# Sequence Changes in a Two-Helix Interface on an AA1-like Domain

The target is an AA1-like domain-containing protein from *Elsinoe*, and the binder is a minibinder of 92 residues. Every structure and every effect on binding described here is computed from models, not measured, and should be read as a prediction.

Target sequence: MSWLLAICSLLATIQSCTAESTSMTSNPPDTSPSPTATLSAFTISNLTSFRPRARLTTKLRSRISFTFSDPTVPNGVDVATCELAWSSSADQYAYHVPDYTRCSNPFFGFRISNKTYNGPGTFRLNLQHAYQVNKSDSEWTTFFANLTLGPRRMRCSSTSKGTTCRQKTARLTAPITSSAP

Starting binder sequence: SDEDEKEVAKIRKKAAKVLENGSDEEVKEMMKEIRKALQKLMKKFQKAVEKNGDKDPGAGPSTKEEKELAAYRQLLFNVLDRLHELLAKRSQ

Here is the predicted structure of the unmutated complex.
């Protein structure tokens, strides 16, 4: 119906997200140096998540897919496509392992954070991307981020086969919170 | 291959001991060893893809060799992540 209406809704959602940013800045907590000094984030786009209806879990698998971009690398932007399909039968912890799934570029990895999966539109992603420092071929740094998904960021629709959720905005950002050698 | 399997198994066994009883320095050295092994596997994977001649850039591993190398790669990344989480936990 309203492809144009969907676009307008996404723009309004983006504005609402920026307006909600004001909740963090109306009265600055006076710790402004830390957040702005390390402004590095991953970008997630085209996030789609599917969970089949309970009666179809023996025939259809749950799925997640997205584009994972790291614009913080020295030479432009590193990008990978990430996807996973898993059985969601009686085990509601279908992705309940500590292991990261490798993306199309294996230096990108993701997982659904433990015990956070509450449907195809409500879960937390753990994200990692590693790249070599230009000094030697054995020096890597892995950067980590998290992204919490819920009704603010995901739009869901259901059919006879299951529920599909998609990110509302063109890009979601996941601030980098830690790194390891 | 049989050589790759043996090398990966040796690394897994060594890493298990380091995860159980390793100092921070031993953990960091194990991580370096695993990264070197990953680089070798990635080079072998690239050569296997080129030798196959069946180059769809977007396709995943298609031959038995490609699938085996990708599985070893995944396993070594898993071990690396465990070592990282151990160090992160100790720093708290």
């Amino acid at each position: 119906m309203s492809w144009l209406l969907a676009i307008c809704s996404l723009l309004a959602t983006i504005q609402s997200c920026t307006a909600e940013s004001t909740s963090m800045t109306s009265n600055p907590p006076d710790t402004s140096p830390s957040p702005t000094a390390t402004l590095s984030a991953f970008t997630i786009s085209n996030l789609t998540s599917f969970r089949p209806r309970a009666r179809l879990t023996t025939k259809l698998r749950s799925r997640i897919s997205f584009t994972f971009s790291d614009p913080t690398v020295p030479n432009g932007v590193d990008v990978a496509t990430c996807e996973l399909a898993w059985s969601s039968s009686a085990d509601q912890y279908a992705y309940h392992v500590p292991d990261y799934t490798r993306c199309s570029n294996p230096f990108f990895g993701f997982r659904i954070s433990n015990k956070t999966y509450n449907g195809p539109g409500t879960f937390r992603l753990n994200l990692q991307h590693a790249y070599q420092v230009n000094k030697s071929d054995s020096e890597w740094t892995t950067f980590f981020a998290n992204l919490t998904l819920g009704p603010r960021r995901m739009r869901c629709s259901s059919t006879s086969k299951g529920t599909t959720c998609r990110q509302k905005t063109a890009r979601l950002t996941a601030p980098i919170t830690s790194s390891a050698p | 291959s049989d050589e790759d399997e043996k090398e990966v198994a040796k690394i897994r066994k060594k890493a298990a001991k380091v995860l159980e009883n390793g100092s921070d320095e031993e953990v960091k050295e194990m991580m370096k060893e695993i990264r070197k092994a990953l680089q070798k596997l990635m080079k072998k994977f690239q050569k296997a893809v080129e030798k196959n001649g069946d180059k769809d850039p977007g396709a995943g591993p298609s031959t038995k060799e490609e699938k085996e190398l990708a599985a070893y790669r995944q396993l070594l990344f898993n071990v690396l992540d465990r070592l990282h989480e151990l160090l992160a936990k100790r720093s708290q």

## The site and the starting design

The target site combines a strand surface (Arg111, Gln128, Ala130, Trp140, Thr142, Phe144, Ala180) with loops carrying Pro98, Asp99, Tyr100, Arg102, Pro106, Phe107, Glu139 and Pro181. It therefore offers greasy and aromatic patches beside charges of both signs.

The binder meets it with two helices. On helix 2, Arg35, Leu38 and Gln39 lie against target Trp140, while Met42 reaches Pro106 and Phe107. On helix 3, Phe77 sits among Arg102, Pro106 and Phe107, and a polar group surrounds it: Asp81 pairs with Arg102, Arg82 with Asp99, and Glu85 with Arg111. This design is the first running best.

## 1. Arg35Leu and Arg82Leu

Binder Arg35, on helix 2, lies on target Trp140 and hydrogen-bonds to the backbone of Pro181. Arg82, on helix 3, forms a salt bridge with Asp99 and hydrogen-bonds to the backbone of Pro98, though it also sits near the like-charged Arg111. Both become leucine.

The modelled interaction gets much weaker, and the running best stays. The model no longer places the binder with confidence, so no new contacts can be read. A likely factor is the lost positive charge opposite Asp99, but the pair cannot be separated.

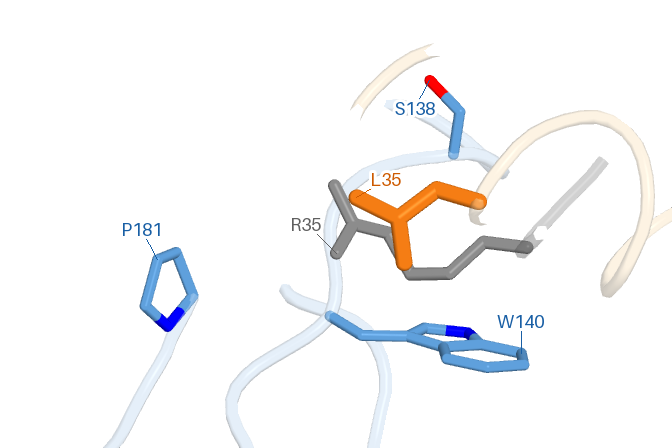
Close-up of Arg35Leu near target Ser138, Trp140 and Pro181, with the old side chain gray, the new one orange and target residues blue; the variant is laid onto the earlier design's pose. Only one of the repeated predictions is pictured each time, with dashes for its possible hydrogen bonds; the discussion ignores those that don't recur across predictions.

## 2. Arg35Phe and Gln39Val

The same Arg35 now becomes phenylalanine. One helical turn on, Gln39, which touches target Trp140 and hydrogen-bonds to the backbone of Asp137, becomes valine.

Here the modelled interaction gets much stronger, and both changes are carried forward. Phe35 reaches Phe107, Ala130 and Trp140, and Val39 keeps Trp140. The pose shifts: Lys28 gains Pro181, and Leu38 exchanges Trp140 for Phe107. The hydrogen bonds of Arg35, Gln39 and Arg82 to target backbone disappear. Probably the larger nonpolar contact outweighs them, though the two changes share the credit.

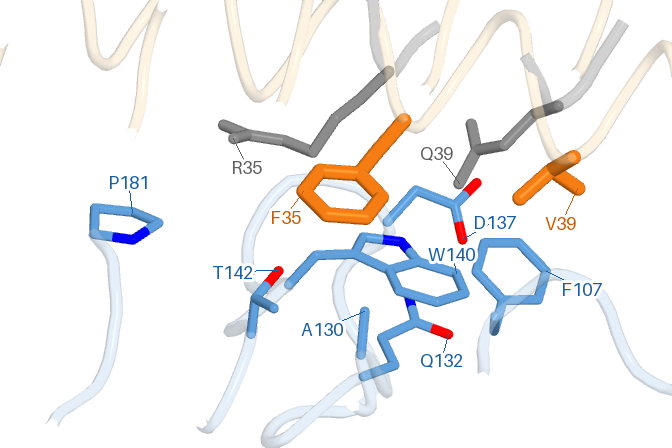
Close-up of Arg35Phe and Gln39Val with target Phe107, Ala130, Gln132, Asp137, Trp140, Thr142 and Pro181.

## 3. Lys28Leu and Asn78His

Lys28, near the start of helix 2, rests on target Pro181. Asn78, on helix 3, contacts Asp99 and hydrogen-bonds to it. The variant places leucine at 28 and histidine at 78.

The modelled interaction gets much weaker, so neither change is kept. Confidence in the binder's placement is lost, and with it any view of new contacts. Histidine is bulkier than asparagine and may fit poorly beside Asp99, but the leucine could equally be responsible.

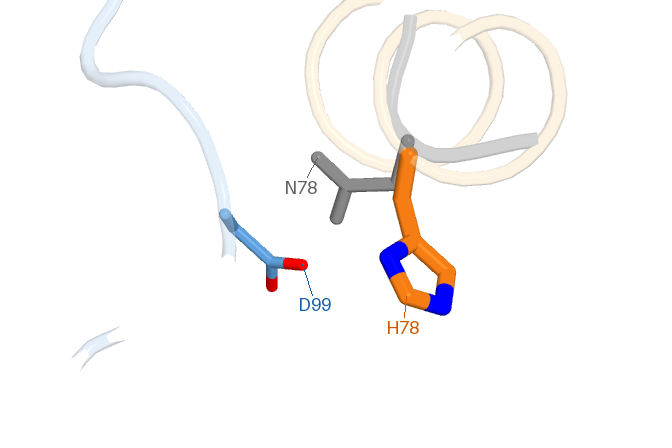
Close-up of Asn78His beside target Asp99, with the variant laid onto the earlier design's pose.

## 4. Arg73Glu and Asp81Asn

Arg73 lies against target Pro106. Asp81, two turns further along helix 3, touches Tyr100, pairs with Arg102 and hydrogen-bonds to Gln128. Glutamate replaces the first, asparagine the second.

Much weaker is the verdict on the modelled interaction, and the running best is unchanged. No trustworthy interface remains to inspect. Asparagine is close to aspartate in size but has no charge, so losing the salt bridge with Arg102 is a plausible cause; the charge reversal at 73 may also contribute.

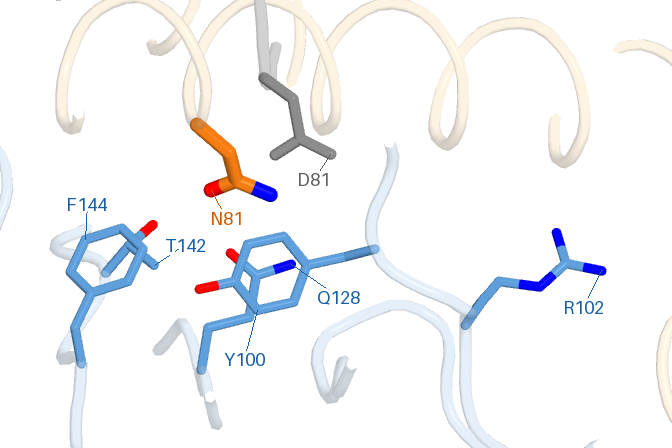
Close-up of Asp81Asn with target Tyr100, Arg102, Gln128, Thr142 and Phe144.

## 5. Phe77Tyr and Glu85Leu

Phe77 occupies the nonpolar centre of helix 3, against target Arg102, Pro106 and Phe107. Glu85, two turns on, forms a salt bridge with Arg111. They become tyrosine and leucine.

Again the modelled interaction gets much weaker, and the running best stands. The binder has no dependable placement. Leucine cannot pair with Arg111, and tyrosine brings a hydroxyl into a greasy contact; either could matter.

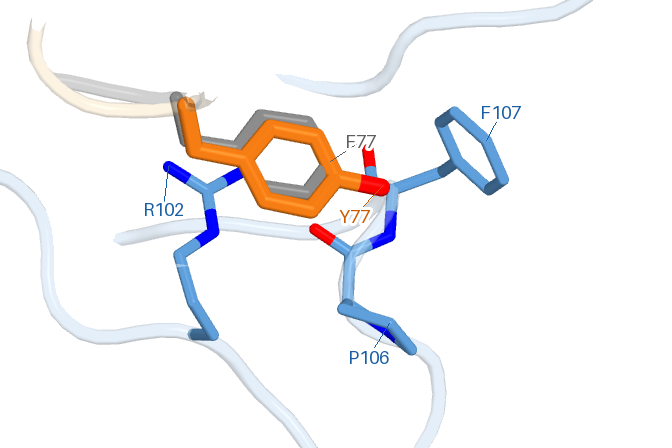
Close-up of Phe77Tyr with target Arg102, Pro106 and Phe107, the variant laid onto the earlier design's pose.

## 6. His84Asn and Glu85Gln

His84 lies against target Phe144 and Ala180, next to the Glu85 that pairs with Arg111. This variant makes both positions uncharged amides: asparagine at 84, glutamine at 85.

The modelled interaction gets much weaker, and both changes are dropped. With the placement uncertain, replacement contacts cannot be described. Glutamine nearly matches glutamate in size, which suggests that the missing charge matters, although His84Asn also removes an aromatic ring.

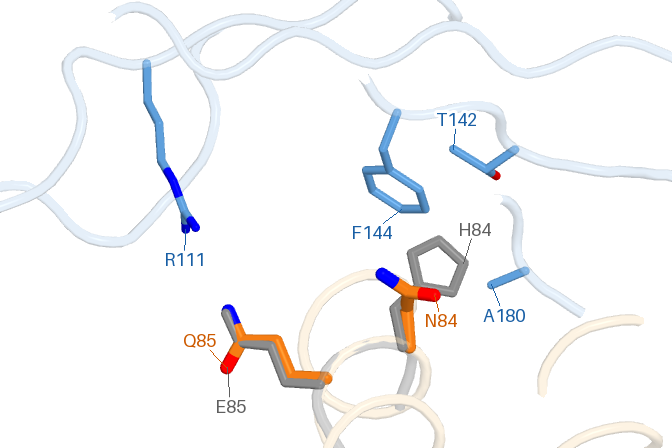
Close-up of His84Asn and Glu85Gln with target Arg111, Thr142, Phe144 and Ala180, the variant laid onto the earlier design's pose.

## 7. Phe35Gln and Asn78Arg

Phe35 covers target Phe107, Ala130 and Trp140, while Asn78 contacts and hydrogen-bonds to Asp99. Glutamine goes in at 35 and arginine at 78.

This leaves the modelled interaction much weaker, and the running best is retained. The pose is too uncertain to show what the new side chains do. Polar glutamine is a poor substitute for an aromatic ring on a nonpolar patch, which may explain part of the loss; the share due to Arg78 is unknown.

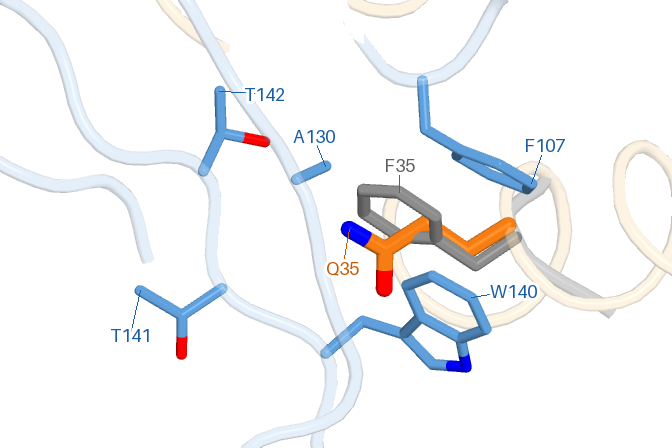
Close-up of Phe35Gln with target Phe107, Ala130, Trp140, Thr141 and Thr142, the variant laid onto the earlier design's pose.

## 8. Gln74Glu and Glu85Ala

Gln74, on helix 3, hydrogen-bonds to the backbone of target Tyr100, and Glu85 holds its salt bridge with Arg111. The changes add a negative charge at 74 and remove one at 85.

The modelled interaction gets much weaker; nothing is carried forward. Once more the model gives no reliable arrangement. Alanine leaves Arg111 without its partner, a probable cost, but the effect of Glu74 is not isolated.

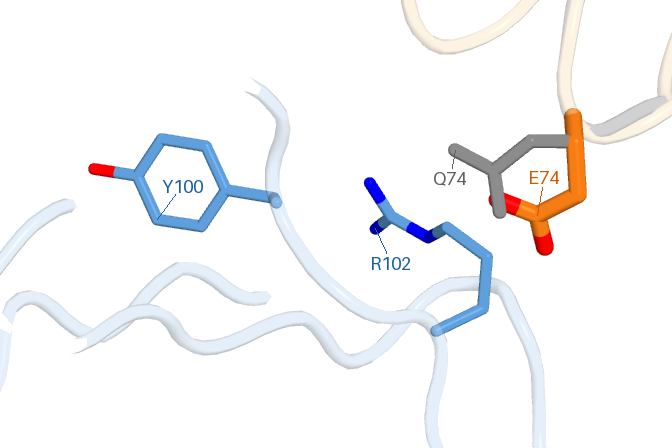
Close-up of Gln74Glu with target Tyr100 and Arg102, the variant laid onto the earlier design's pose.

## 9. Met31Ile and Leu38Ile

Both positions are on helix 2. Met31 touches target Pro181, and Leu38 touches Phe107. Each becomes isoleucine, so the surface stays nonpolar while its shape changes.

The modelled interaction gets stronger, and this variant becomes the running best. Ile31 keeps Pro181 and Ile38 keeps Phe107. The pose shifts, and Leu87 on helix 3 now reaches Pro181 as well. That added nonpolar contact may help; the contacts at 31 and 38 do not themselves explain the gain.

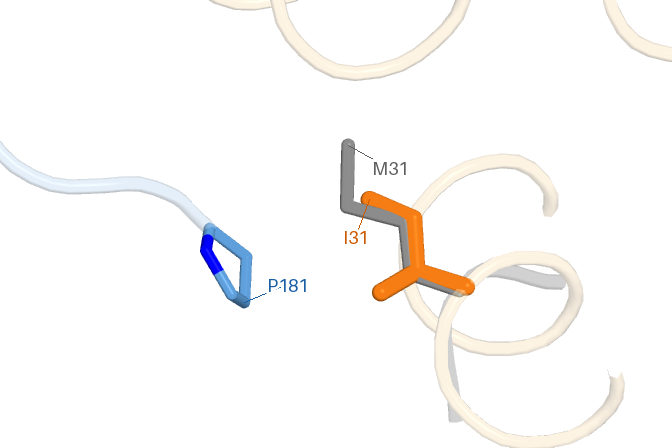
Close-up of Met31Ile with target Pro181.

## 10. Phe35Leu and Arg73Gln

Phe35 still spans target Phe107, Ala130 and Trp140, and Arg73 still lies on Pro106. The variant tries leucine and glutamine in their places.

The modelled interaction gets weaker, and the running best remains. Leu35 keeps Trp140 but loses Phe107 and Ala130, while Gln73 has only a marginal contact with Pro106. Leucine is smaller than phenylalanine and not aromatic, which fits the reduced coverage, though both positions lose contact.

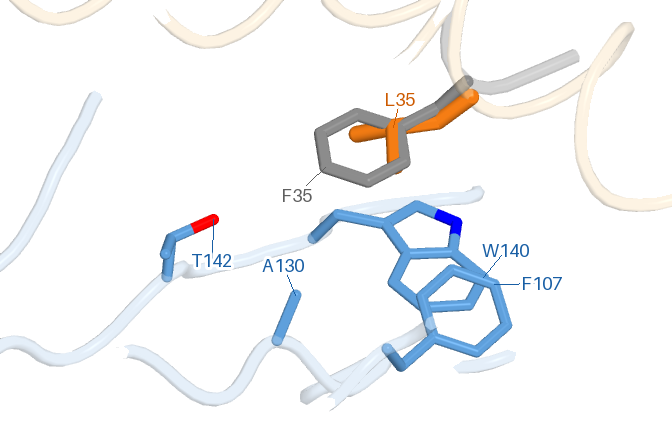
Close-up of Phe35Leu with target Phe107, Ala130, Trp140 and Thr142.

## 11. Lys32Glu and Asn78Arg

In the running best, Lys32 on helix 2 forms a salt bridge with target Glu139, and Asn78 touches Asp99. Lys32 becomes glutamate; Asn78 becomes arginine.

The modelled interaction gets much weaker, so the running best is kept. Its placement is unreliable. Glutamate at 32 would set like charges against each other at Glu139, a likely penalty. Arg78 might seem suited to Asp99, yet both variants that contain it fail to hold a clear pose, each time with a second change present.

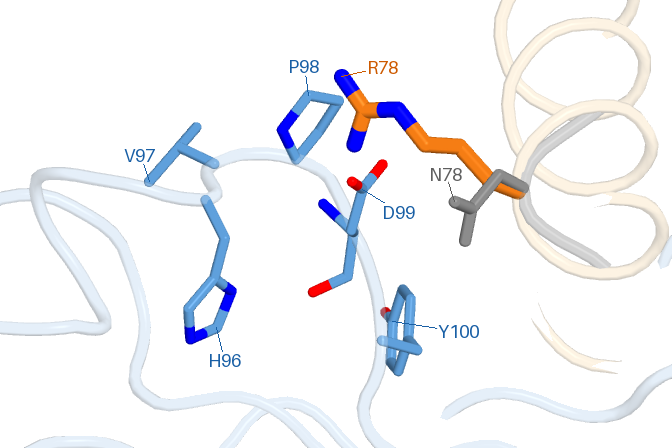
Close-up of Asn78Arg with target His96, Val97, Pro98, Asp99 and Tyr100, the variant laid onto the earlier design's pose.

## 12. Asn78Ser and Arg82Lys

Asn78 touches target Asp99, and Arg82 forms a salt bridge with the same residue while lying near Arg111. Serine and lysine are smaller replacements that keep the polar character at 78 and the positive charge at 82.

The modelled interaction holds about level, and the running best is not replaced. Ser78 hydrogen-bonds to Asp99, but Lys82 has no lasting contact, and Gln74 loses its bond to the Tyr100 backbone. The new hydrogen bond may offset some of these losses.

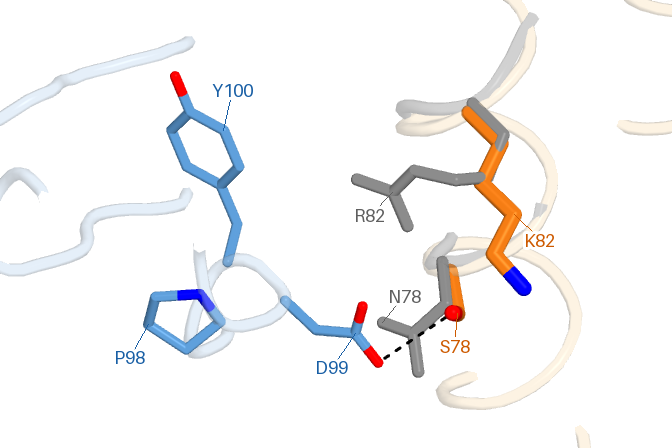
Close-up of Asn78Ser and Arg82Lys with target Pro98, Asp99 and Tyr100.

## 13. Phe77Trp and Arg82Val

Phe77 fills the space by target Arg102, Pro106 and Phe107; Arg82 pairs with Asp99. Tryptophan enlarges the first side chain, and valine removes the charge of the second.

The modelled interaction gets much weaker, and the running best stays in place. No settled pose emerges. Tryptophan may be too large for the space, or the uncharged valine may be at fault.

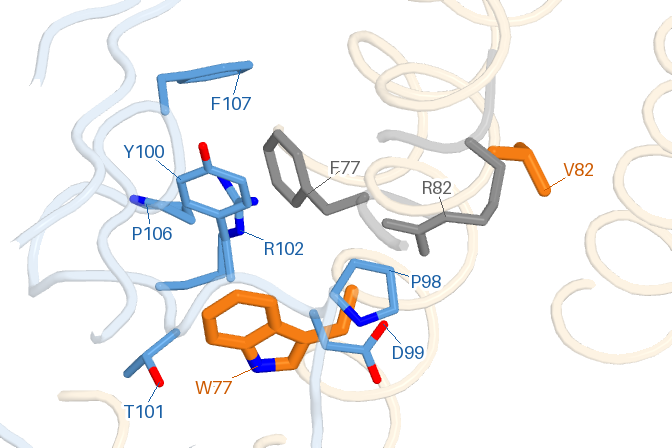
Close-up of Phe77Trp and Arg82Val with target Pro98, Asp99, Tyr100, Thr101, Arg102, Pro106 and Phe107, the variant laid onto the earlier design's pose.

## 14. Gln74His and Glu85Tyr

Gln74 hydrogen-bonds to the backbone of target Tyr100, and Glu85 pairs with Arg111. Both become ring-bearing residues, histidine and tyrosine.

The modelled interaction gets weaker, and neither change is adopted. His74 makes only a marginal contact with Arg102. Tyr85 finds Val97 and Pro98 instead of Arg111, in a shifted pose. These new contacts apparently do not repay the lost hydrogen bond and salt bridge.

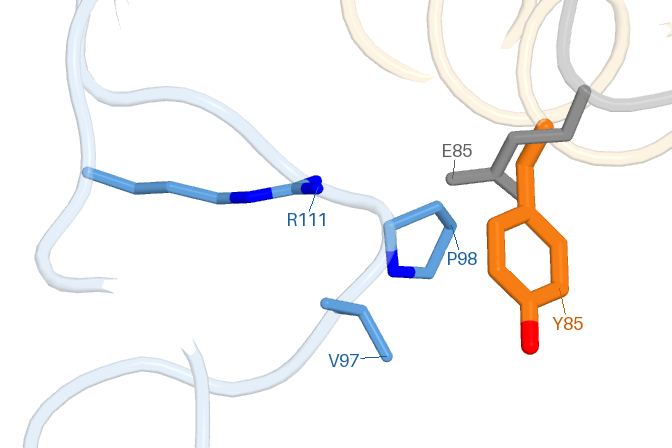
Close-up of Glu85Tyr with target Val97, Pro98 and Arg111.

## 15. Glu85His and Leu87Ile

Glu85 forms the salt bridge with target Arg111, and Leu87, near the end of helix 3, touches Pro181. They become histidine and isoleucine.

The modelled interaction gets much weaker, and the running best carries on. The binder is not placed with confidence. Histidine lacks the negative charge that suits Arg111, the more probable problem, since isoleucine remains nonpolar; still, the two are not tested apart.

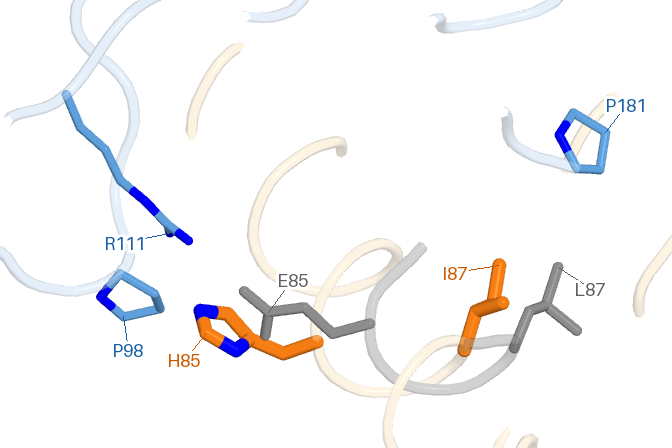
Close-up of Glu85His and Leu87Ile with target Pro98, Arg111 and Pro181, the variant laid onto the earlier design's pose.

## 16. Gly60Lys and Arg73Val

Gly60 is in a loop and has no steady contact with the target. Arg73 lies on target Pro106. Lysine and valine replace them.

The modelled interaction is essentially unchanged, and the running best is kept. Lys60 also stays clear of the target, while Val73 still meets Pro106. Asp81 adds a hydrogen bond to the backbone of Tyr100 in a shifted pose. A nonpolar side chain evidently can serve against proline here, without a predicted gain.

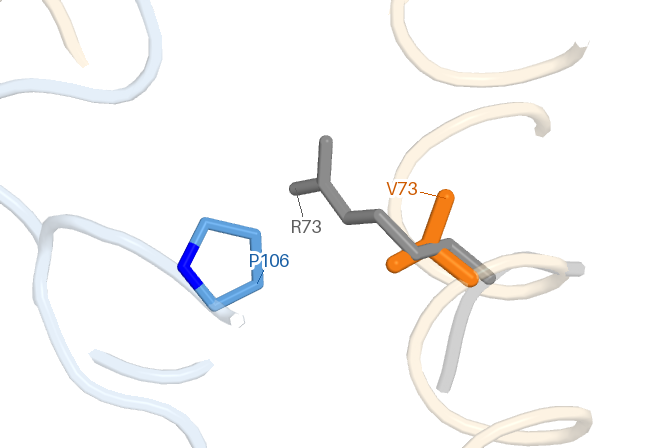
Close-up of Arg73Val with target Pro106, the old binder laid onto the new pose.

## The best design

The overall best is the variant from section 9. It differs from the start by Met31Ile, Arg35Phe, Leu38Ile and Gln39Val, all on helix 2, and its modelled interaction is much stronger than the starting design's.

Final binder sequence: SDEDEKEVAKIRKKAAKVLENGSDEEVKEMIKEIFKAIVKLMKKFQKAVEKNGDKDPGAGPSTKEEKELAAYRQLLFNVLDRLHELLAKRSQ

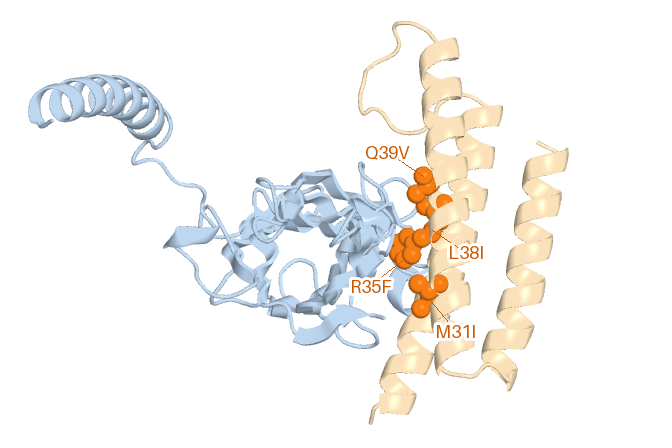
The whole final complex, with the target pale blue, the binder pale orange and the side chains that differ from the start as orange spheres.

## What this target wants from a binder

The predictions favor a nonpolar helix 2 face. Position 35 carries much of it: phenylalanine spans Phe107, Ala130 and Trp140, whereas leucine covers less and glutamine appears unsuitable, each tested with a partner change. Isoleucine at 31 and 38 and valine at 39 suit Pro181, Phe107 and Trp140.

On helix 3, the predictions favor keeping Phe77 against Pro106 and Phe107, and negative charges at 81 and 85 facing Arg102 and Arg111. All five replacements tried at Glu85 accompany a weaker result, although never alone. Lys32 suits Glu139, and a positive charge at 82 seems safer than a nonpolar residue near Asp99. Position 78 tolerates serine, but histidine and arginine look risky. Position 73 accepts arginine or valine.

What to avoid, then, is removing or reversing charges that face an opposite charge, and putting polar groups on the aromatic patch. Because every variant pairs two changes, these are leanings to test one at a time, not settled rules.